Binder design against Ribonuclease VapC

The target was Ribonuclease VapC from Geodermatophilaceae.

Target sequence: MRAYVDTSALAKLLKREPASAALRAWLATHEPELLSSALLATELHRVGLAYGLPRAEVGIVLAEVDLVRLTEAVLSQAERVPAAPGRTLGALDAIHLVSAQRVDLTTMLTYDDQLAAAAEHHGFTVVSPG

Starting binder sequence: RFISIDKLRKLLRNFAEKLEEYKKRYGKKRLDREEIFEAKDEVLDENGITNPEKKAFFRRKAEKFLEWYLLEQEEEEEEEEEEEEQ

Computed backbone of the complex, before any changes:
């Protein structure tokens, strides 16, 4: 199976959190092909800085993910993609959602409530193990 | 999937450590292609990985990791050059 993954999910592989074991078990069971945006590399490295982790530790986690280009077309579509009714959708989450749509993914692996709500509204199956 | 995510993380961590050990051993900031290949083989040998499909999977992921590892080296070299010029 193929799944789009965001920073909230991958961060649980950098540091033990309550859902980290469930996430690792889900990944081991399903063995998904993980995709994300080139934006993820920036986001996850900044998480690593905040955690005081060596840059190599972040790179190890990023090696699992195929990163697609962040193009002007993606950015333009992200300006327009609607949030779920009554919800907000931040710019970075909009970029992730549009990136997933453009590669025809239908599974979103995330723990971010705004992205999850928007993804579900746009027909994704949202996965948040734990 | 030929190697679990948790095992791959351990292998790539060992790989990163091996690359830093080689830099110290040889007195280099940047390893050549053969030294990097030797580090990959040493990681596989130390972890008892003999299956060709598992080896190929590890090598592919290590190459992705190297894209970030080598980019970091280029940035460090550029920063050092800028500091020396100032």
């Amino acid at each position: 199976m193929r799944a789009y993954v965001d920073t909230s999910a991958l961060a649980k592989l950098l540091k033990r959190e309550p859902a980290s074991a469930a996430l690792r078990a889900w990944l081991a069971t399903h063995e998904p092909e993980l995709l994300s945006s080139a934006l993820l590399a920036t986001e996850l490295h900044r998480v690593g800085l905040a955690y005081g982790l060596p840059r190599a530790e972040v790179g190890i986690v990023l090696a699992e993910v195929d990163l697609v280009r962040l193009t002007e077309a993606v950015l333009s579509q992200a300006e327009r993609v609607p949030a779920a009714p009554g919800r907000t959708l931040g710019a970075l989450d909009a970029i992730h959602l549009v990136s997933a749509q453009r590669v025809d993914l239908t599974t979103m692996l995330t723990y971010d409530d705004q992205l999850a709500a928007a993804a579900e509204h746009h027909g994704f199956t949202v996965v948040s193990p734990g | 999937r030929f190697i679990s995510i948790d095992k791959l993380r351990k292998l790539l961590r060992n790989f990163a450590e091996k690359l830093e050990e080689y830099k110290k051993r040889y007195g280099k900031k940047r390893l050549d292609r053969e030294e990097i290949f030797e580090a990959k083989d040493e990681v596989l040998d130390e972890n008892g990985i003999t299956n060709p499909e598992k080896k190929a999977f590890f090598r592919r992921k290590a190459e992705k990791f190297l894209e970030w590892y080598l980019l970091e080296q280029e940035e460090e070299e550029e920063e050092e050059e800028e500091e020396e010029e100032q």

Every structure and every effect on binding described here is a computational prediction, not a measurement.

1. R1Y/A16G was predicted to bind more weakly than the starting design. Binder R1 had formed a salt bridge with target E64 and a backbone hydrogen bond with target E31, while binder A16 only grazed target A56. Tyrosine removes the charge and glycine tends to loosen a helix, so either could be responsible. The variant could not be placed reliably on the target.

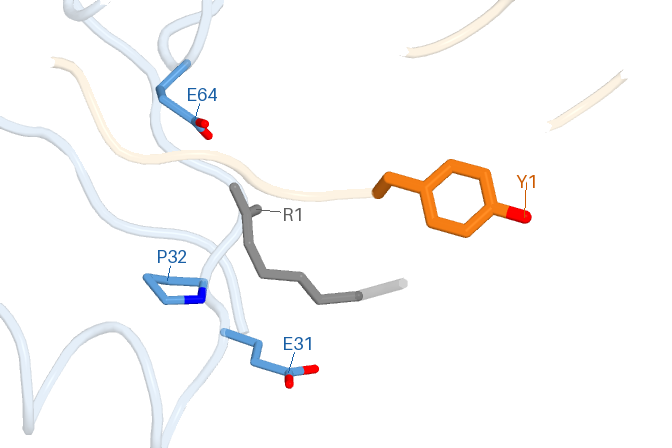
R1Y overlaid on the earlier pose near target E31, P32 and E64, with the old side chain gray, the new one orange and target residues blue. Here and below, any dashes link polar atoms that lie close in one sampled model; only those that persist from model to model count as bonds in the text.

2. E72A left predicted affinity about the same and was not kept. In the binder's third helix, alanine still rested against target R55 but lacked the glutamate's salt bridge, suggesting that this charge pair contributed little overall.

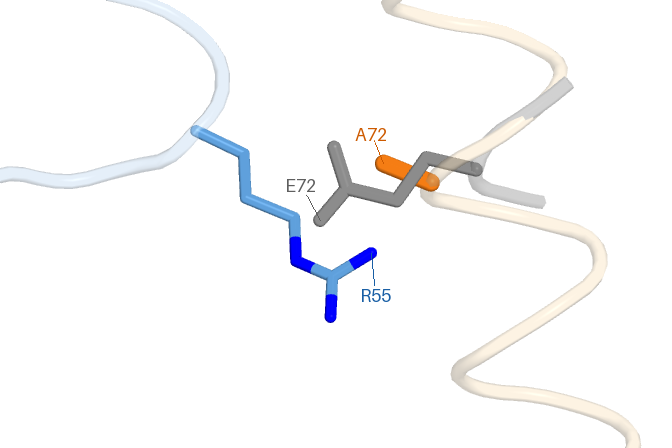
E72A beside target R55.

3. With L12N, the modelled interaction got weaker. Binder L12, in the first helix, had packed against target I60. No dependable pose emerged, but a polar amide is probably a poor partner for that hydrocarbon side chain.

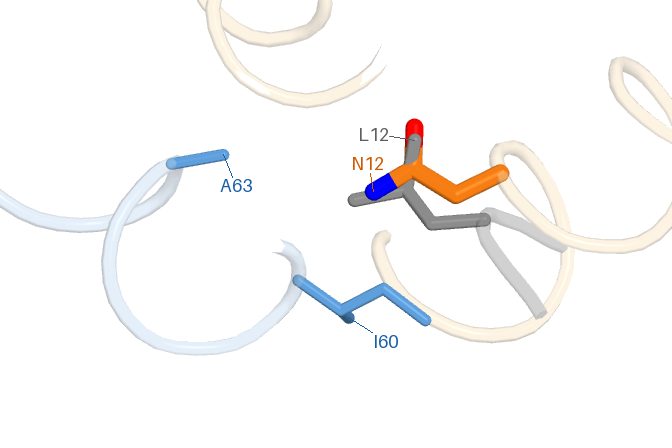
L12N with target I60 and A63.

4. R13K was computed to be unfavorable. Binder R13 had made a salt bridge with target E57. Lysine keeps the charge but has less reach and fewer hydrogen-bond donors, which may have mattered in this design, although the variant's placement was too uncertain to tell.

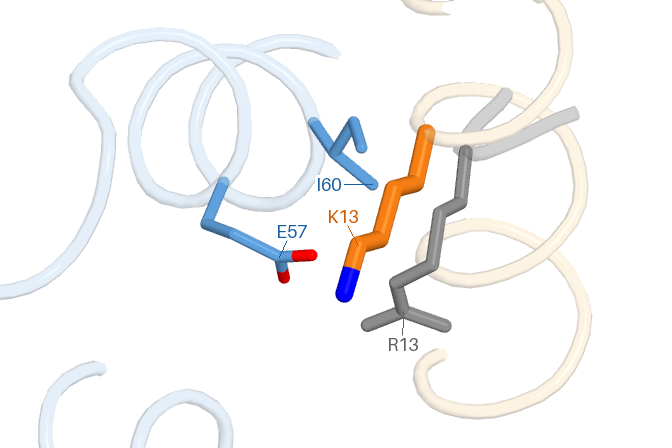
R13K overlaid on the earlier pose, with target E57 and I60.

5. Predicted affinity was lower for L12M/K64S. Besides the contact between binder L12 and target I60, this pair altered binder K64, which lay against target A63 and formed a salt bridge with target D66. Serine cannot make that bridge, and methionine is more flexible than leucine. The pose was unresolved, and neither replacement could be singled out.

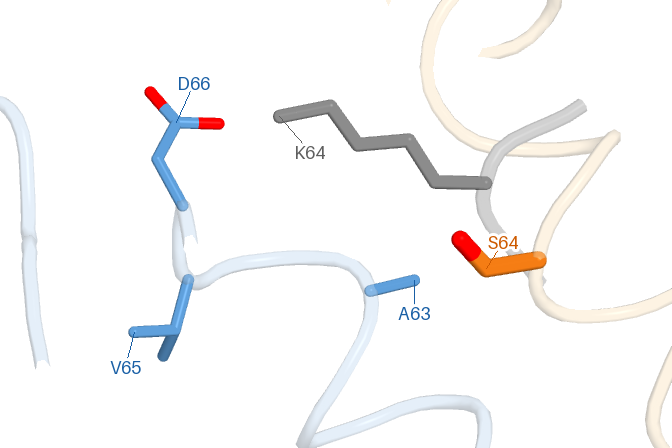
K64S near target A63, V65 and D66.

6. R9L was predicted to bind more tightly and became the working design. The binder's arginine had hydrogen-bonded to the backbone of target L13 and touched target I60, but sat close to the positive target R24. Leucine packed against target I60, V61 and E64, with a backbone hydrogen bond to the last. Relief of repulsion and better nonpolar packing probably outweighed the lost bond.

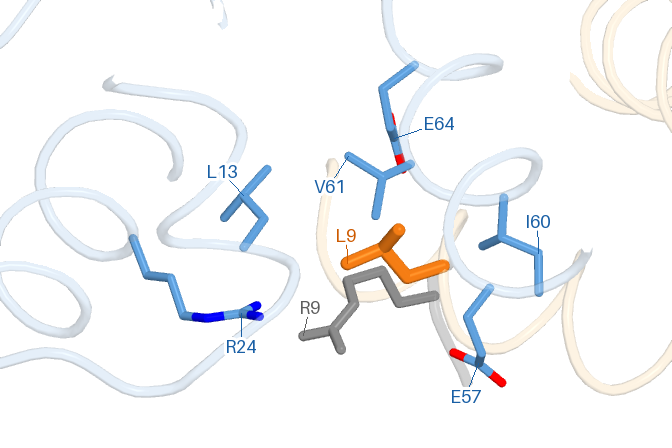
R9L among target L13, R24, I60, V61 and E64.

7. E75K weakened the modelled interaction. Binder E75 only brushed target R55 in the working design, and lysine found no lasting partner. Binder K64 also lost its packing on target A63. A positive charge near the target's arginine may have been unwelcome.

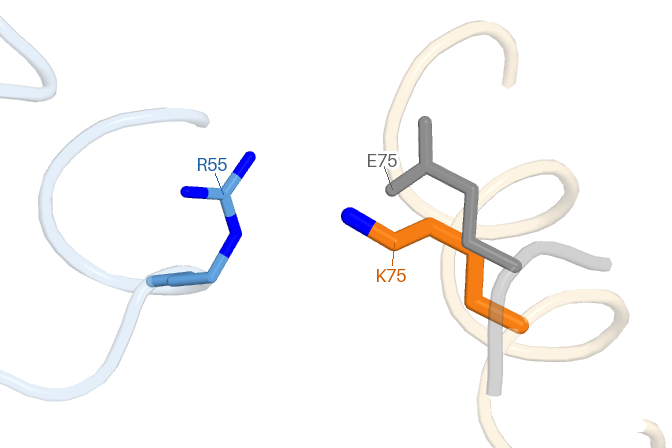
E75K near target R55.

8. R13H/E75M was predicted to bind much more weakly, and gave no trustworthy pose. Histidine, short and mostly neutral, would struggle to replace the salt bridge from binder R13 to target E57. However, methionine also removed a negative charge near target R55, so the cause remained ambiguous.

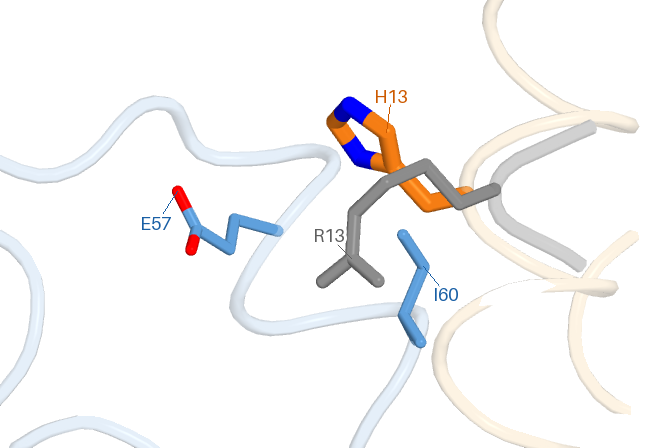
R13H with target E57 and I60.

9. L12P was computed to be strongly unfavorable. The variant had no reliable placement, but proline lacks a backbone amide hydrogen and probably distorted the binder's first helix, just where leucine had met target I60.

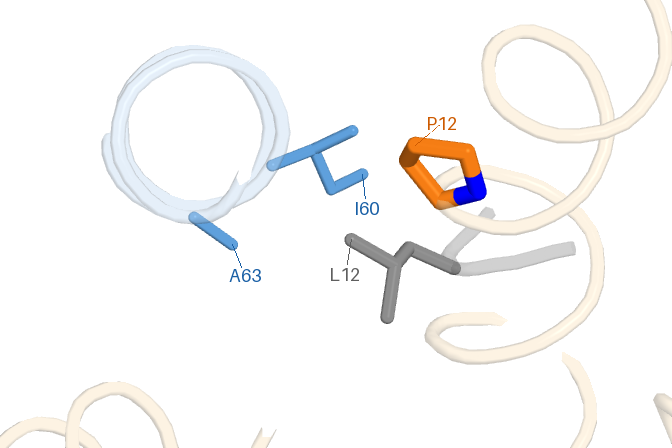
L12P overlaid on the earlier pose, by target I60 and A63.

10. Predicted affinity was far lower with L8S/K61D. Binder L8 had leaned on target E64, while binder K61 hydrogen-bonded to the backbone of target A63 and E64 and paired with target D66. Serine offers little packing surface, and aspartate would bring like charges together. Either could explain the result, and no clear pose was obtained.

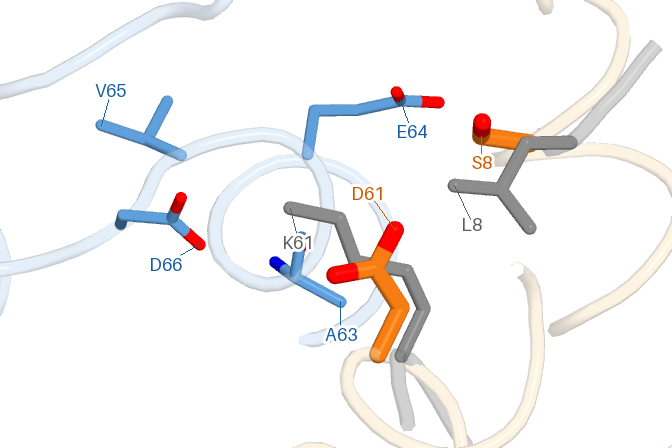
K61D and L8S overlaid on the earlier pose, with target A63, E64, V65 and D66.

11. With A16Y/W68Y the modelled interaction got stronger, and both replacements entered the working design. Binder A16 had no persistent contact, whereas tyrosine reached target A56. At binder position 68, the smaller ring kept contact with target H45 and L62 and exchanged target A41 for G59. Binder R1 and I5 also gained polar contacts with target E31. A closer fit of both helices is plausible, but the credit could not be divided.

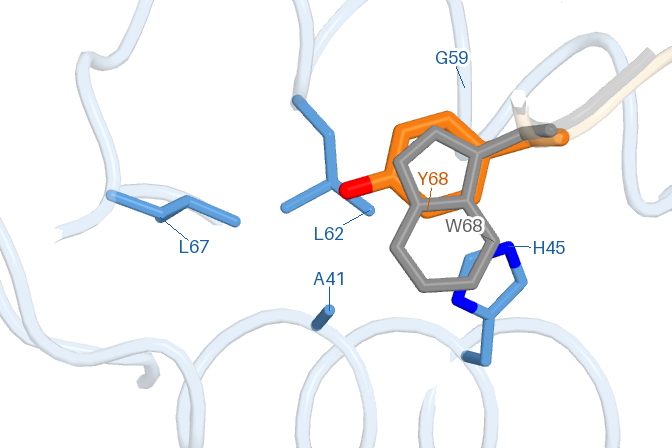
W68Y among target A41, H45, G59 and L62.

12. E72Q raised predicted affinity and was carried forward. The binder's glutamate had by now merely packed against target R55, while glutamine hydrogen-bonded to the backbone of target R55 and A56. Its amide can donate hydrogen bonds as well as accept them, which probably explains the gain, even though binder R1 and Y68 lost some packing.

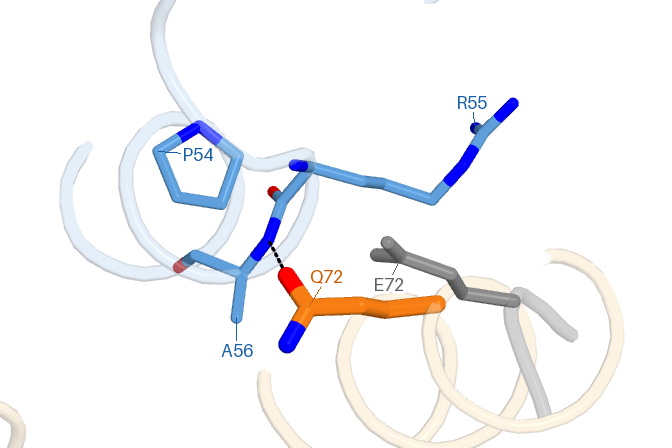
E72Q beside target P54, R55 and A56.

13. Y16W/Y68E was predicted to bind far more weakly. Binder Y16 had covered target A56 and E57, and binder Y68 had lain against target R55, G59 and L62. Tryptophan may have been too bulky, or glutamate unsuited to a largely nonpolar patch. The model offered no convincing pose to help separate them.

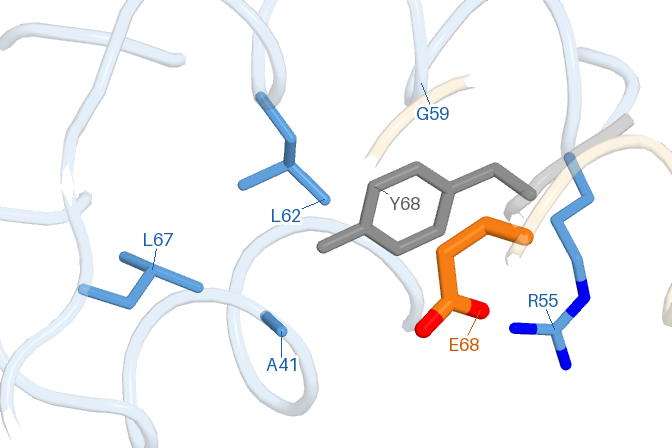
Y68E overlaid on the earlier pose, with target R55, G59 and L62.

14. R13K, tried on the current working design, made little difference to predicted affinity and was not adopted. Binder R13 had bridged to target E57 and packed on target I60, while lysine kept only a glancing contact with the latter. The same replacement had been costly in variant 4, so the contacts gained since may have made the bridge less important.

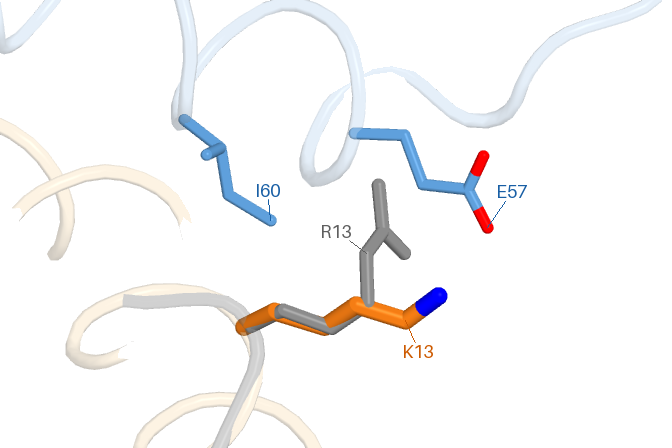
R13K beside target E57 and I60.

15. K64R/E78A was computed to be roughly neutral, and the working design stayed as it was. Arginine preserved the lysine's packing on target A63 and salt bridge with target D66, adding a hydrogen bond to the backbone of target V65. Binder position 78 had no stable contact before or after. Either positive side chain seemed adequate at binder position 64.

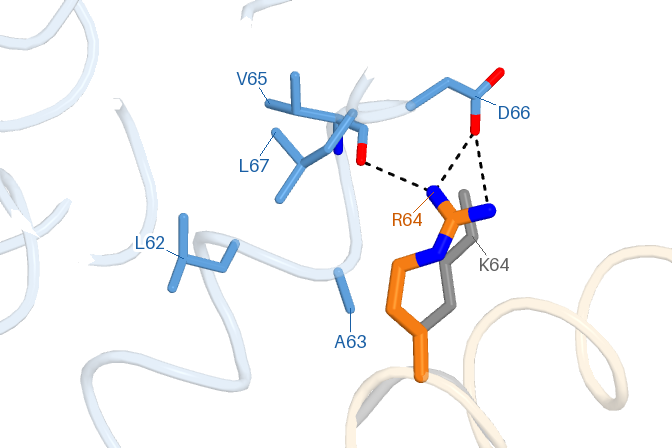
K64R with target A63, V65 and D66.

16. For Q72I, predicted affinity was lower. Isoleucine packed against target R55 but could not reproduce the glutamine's hydrogen bonds to the backbone of target R55 and A56. Binder I5 and Y68 gained packing, and binder L71 lost some. Together with variant 12, this suggested that the amide was what made glutamine useful.

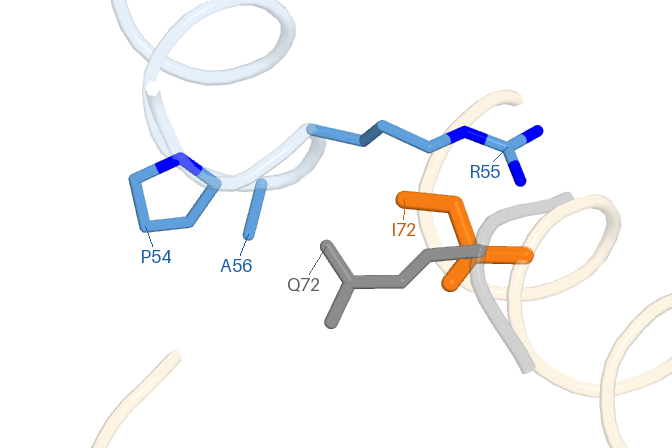
Q72I next to target P54, R55 and A56.

17. Y16F made the modelled interaction much weaker and left the pose undetermined. Binder Y16 had packed on target A56 and E57, and phenylalanine lacks only its hydroxyl. No hydrogen bond from that group had been identified, so the contacts did not explain so large a loss.

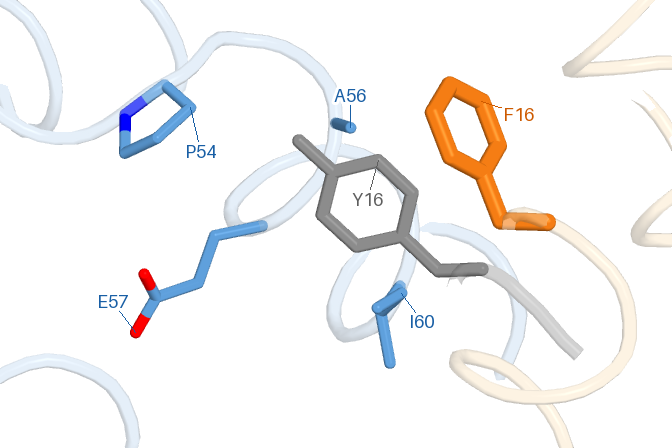
Y16F near target P54, A56, E57 and I60.

18. D6L/L8M was predicted to bind more tightly and became the working design. At binder position 6, leucine traded a salt bridge with target R24 for packing against it, while binder M8 kept the contact with target E64. Binder R1 and I5 gained packing on target E31, and binder I5 and L9 lost contacts around target E64. The first helix may have settled differently, though neither replacement was tested alone.

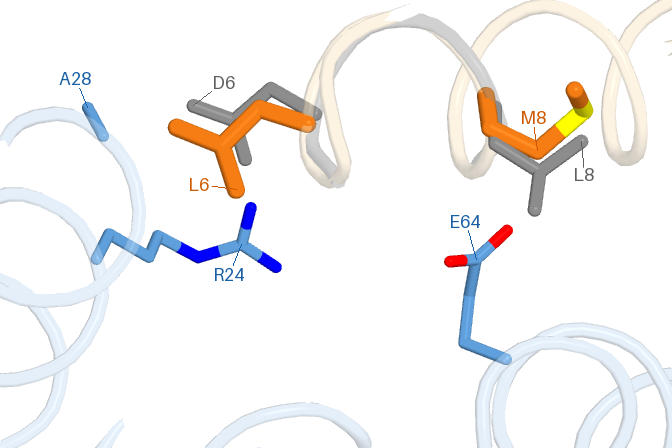
D6L and L8M with target R24, A28 and E64.

19. L71A left the modelled interaction essentially unchanged and was not retained. Alanine still touched target R55, and binder R1 gained a salt bridge with target E31. The leucine's extra bulk appeared dispensable.

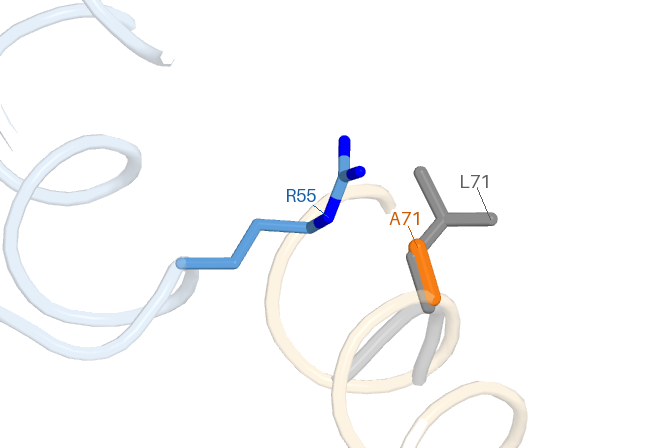
L71A beside target R55.

The best design was variant 18, carrying D6L/L8M/R9L/A16Y/W68Y/E72Q. Its interface was modelled with confidence, and its predicted affinity was far higher than that of the starting design.

Final binder sequence: RFISILKMLKLLRNFYEKLEEYKKRYGKKRLDREEIFEAKDEVLDENGITNPEKKAFFRRKAEKFLEYYLLQQEEEEEEEEEEEEQ

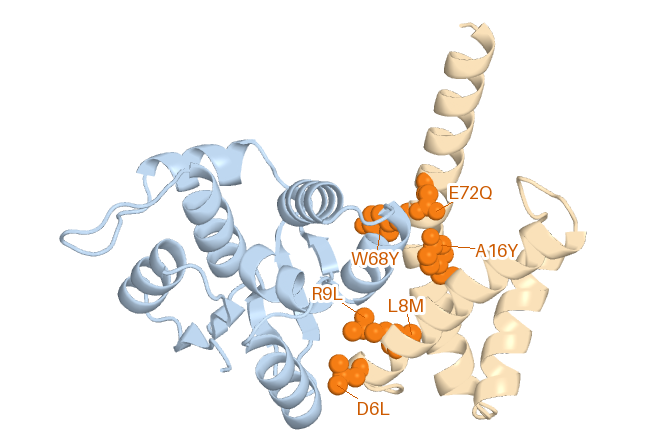
The final complex, with the target pale blue, the binder pale orange and side chains that differ from the start as orange spheres.

The predictions favored a binder whose first and third helices covered the target helix running from R55 to E64. Target I60 was central, contacted by binder L9, L12, R13, Y16 and the untested F65. Leucine suited binder positions 9 and 12, and tyrosine was preferred to phenylalanine at 16. Binder Y68 against target G59 and L62, and binder L6 and M8 against target R24 and E64, were favored as members of paired replacements.

Around this packing, the predictions favored glutamine at binder position 72 to bond with the target backbone, and supported keeping positive side chains at binder positions 61 and 64, near target A63 and D66. Binder R1 and R13 retained salt bridges with target E64 and E57, although lysine eventually served about as well at 13. The models argued against asparagine or proline at binder position 12, isoleucine in place of binder Q72, and positive charges at binder positions 9 and 75, close to the target's R24 and R55.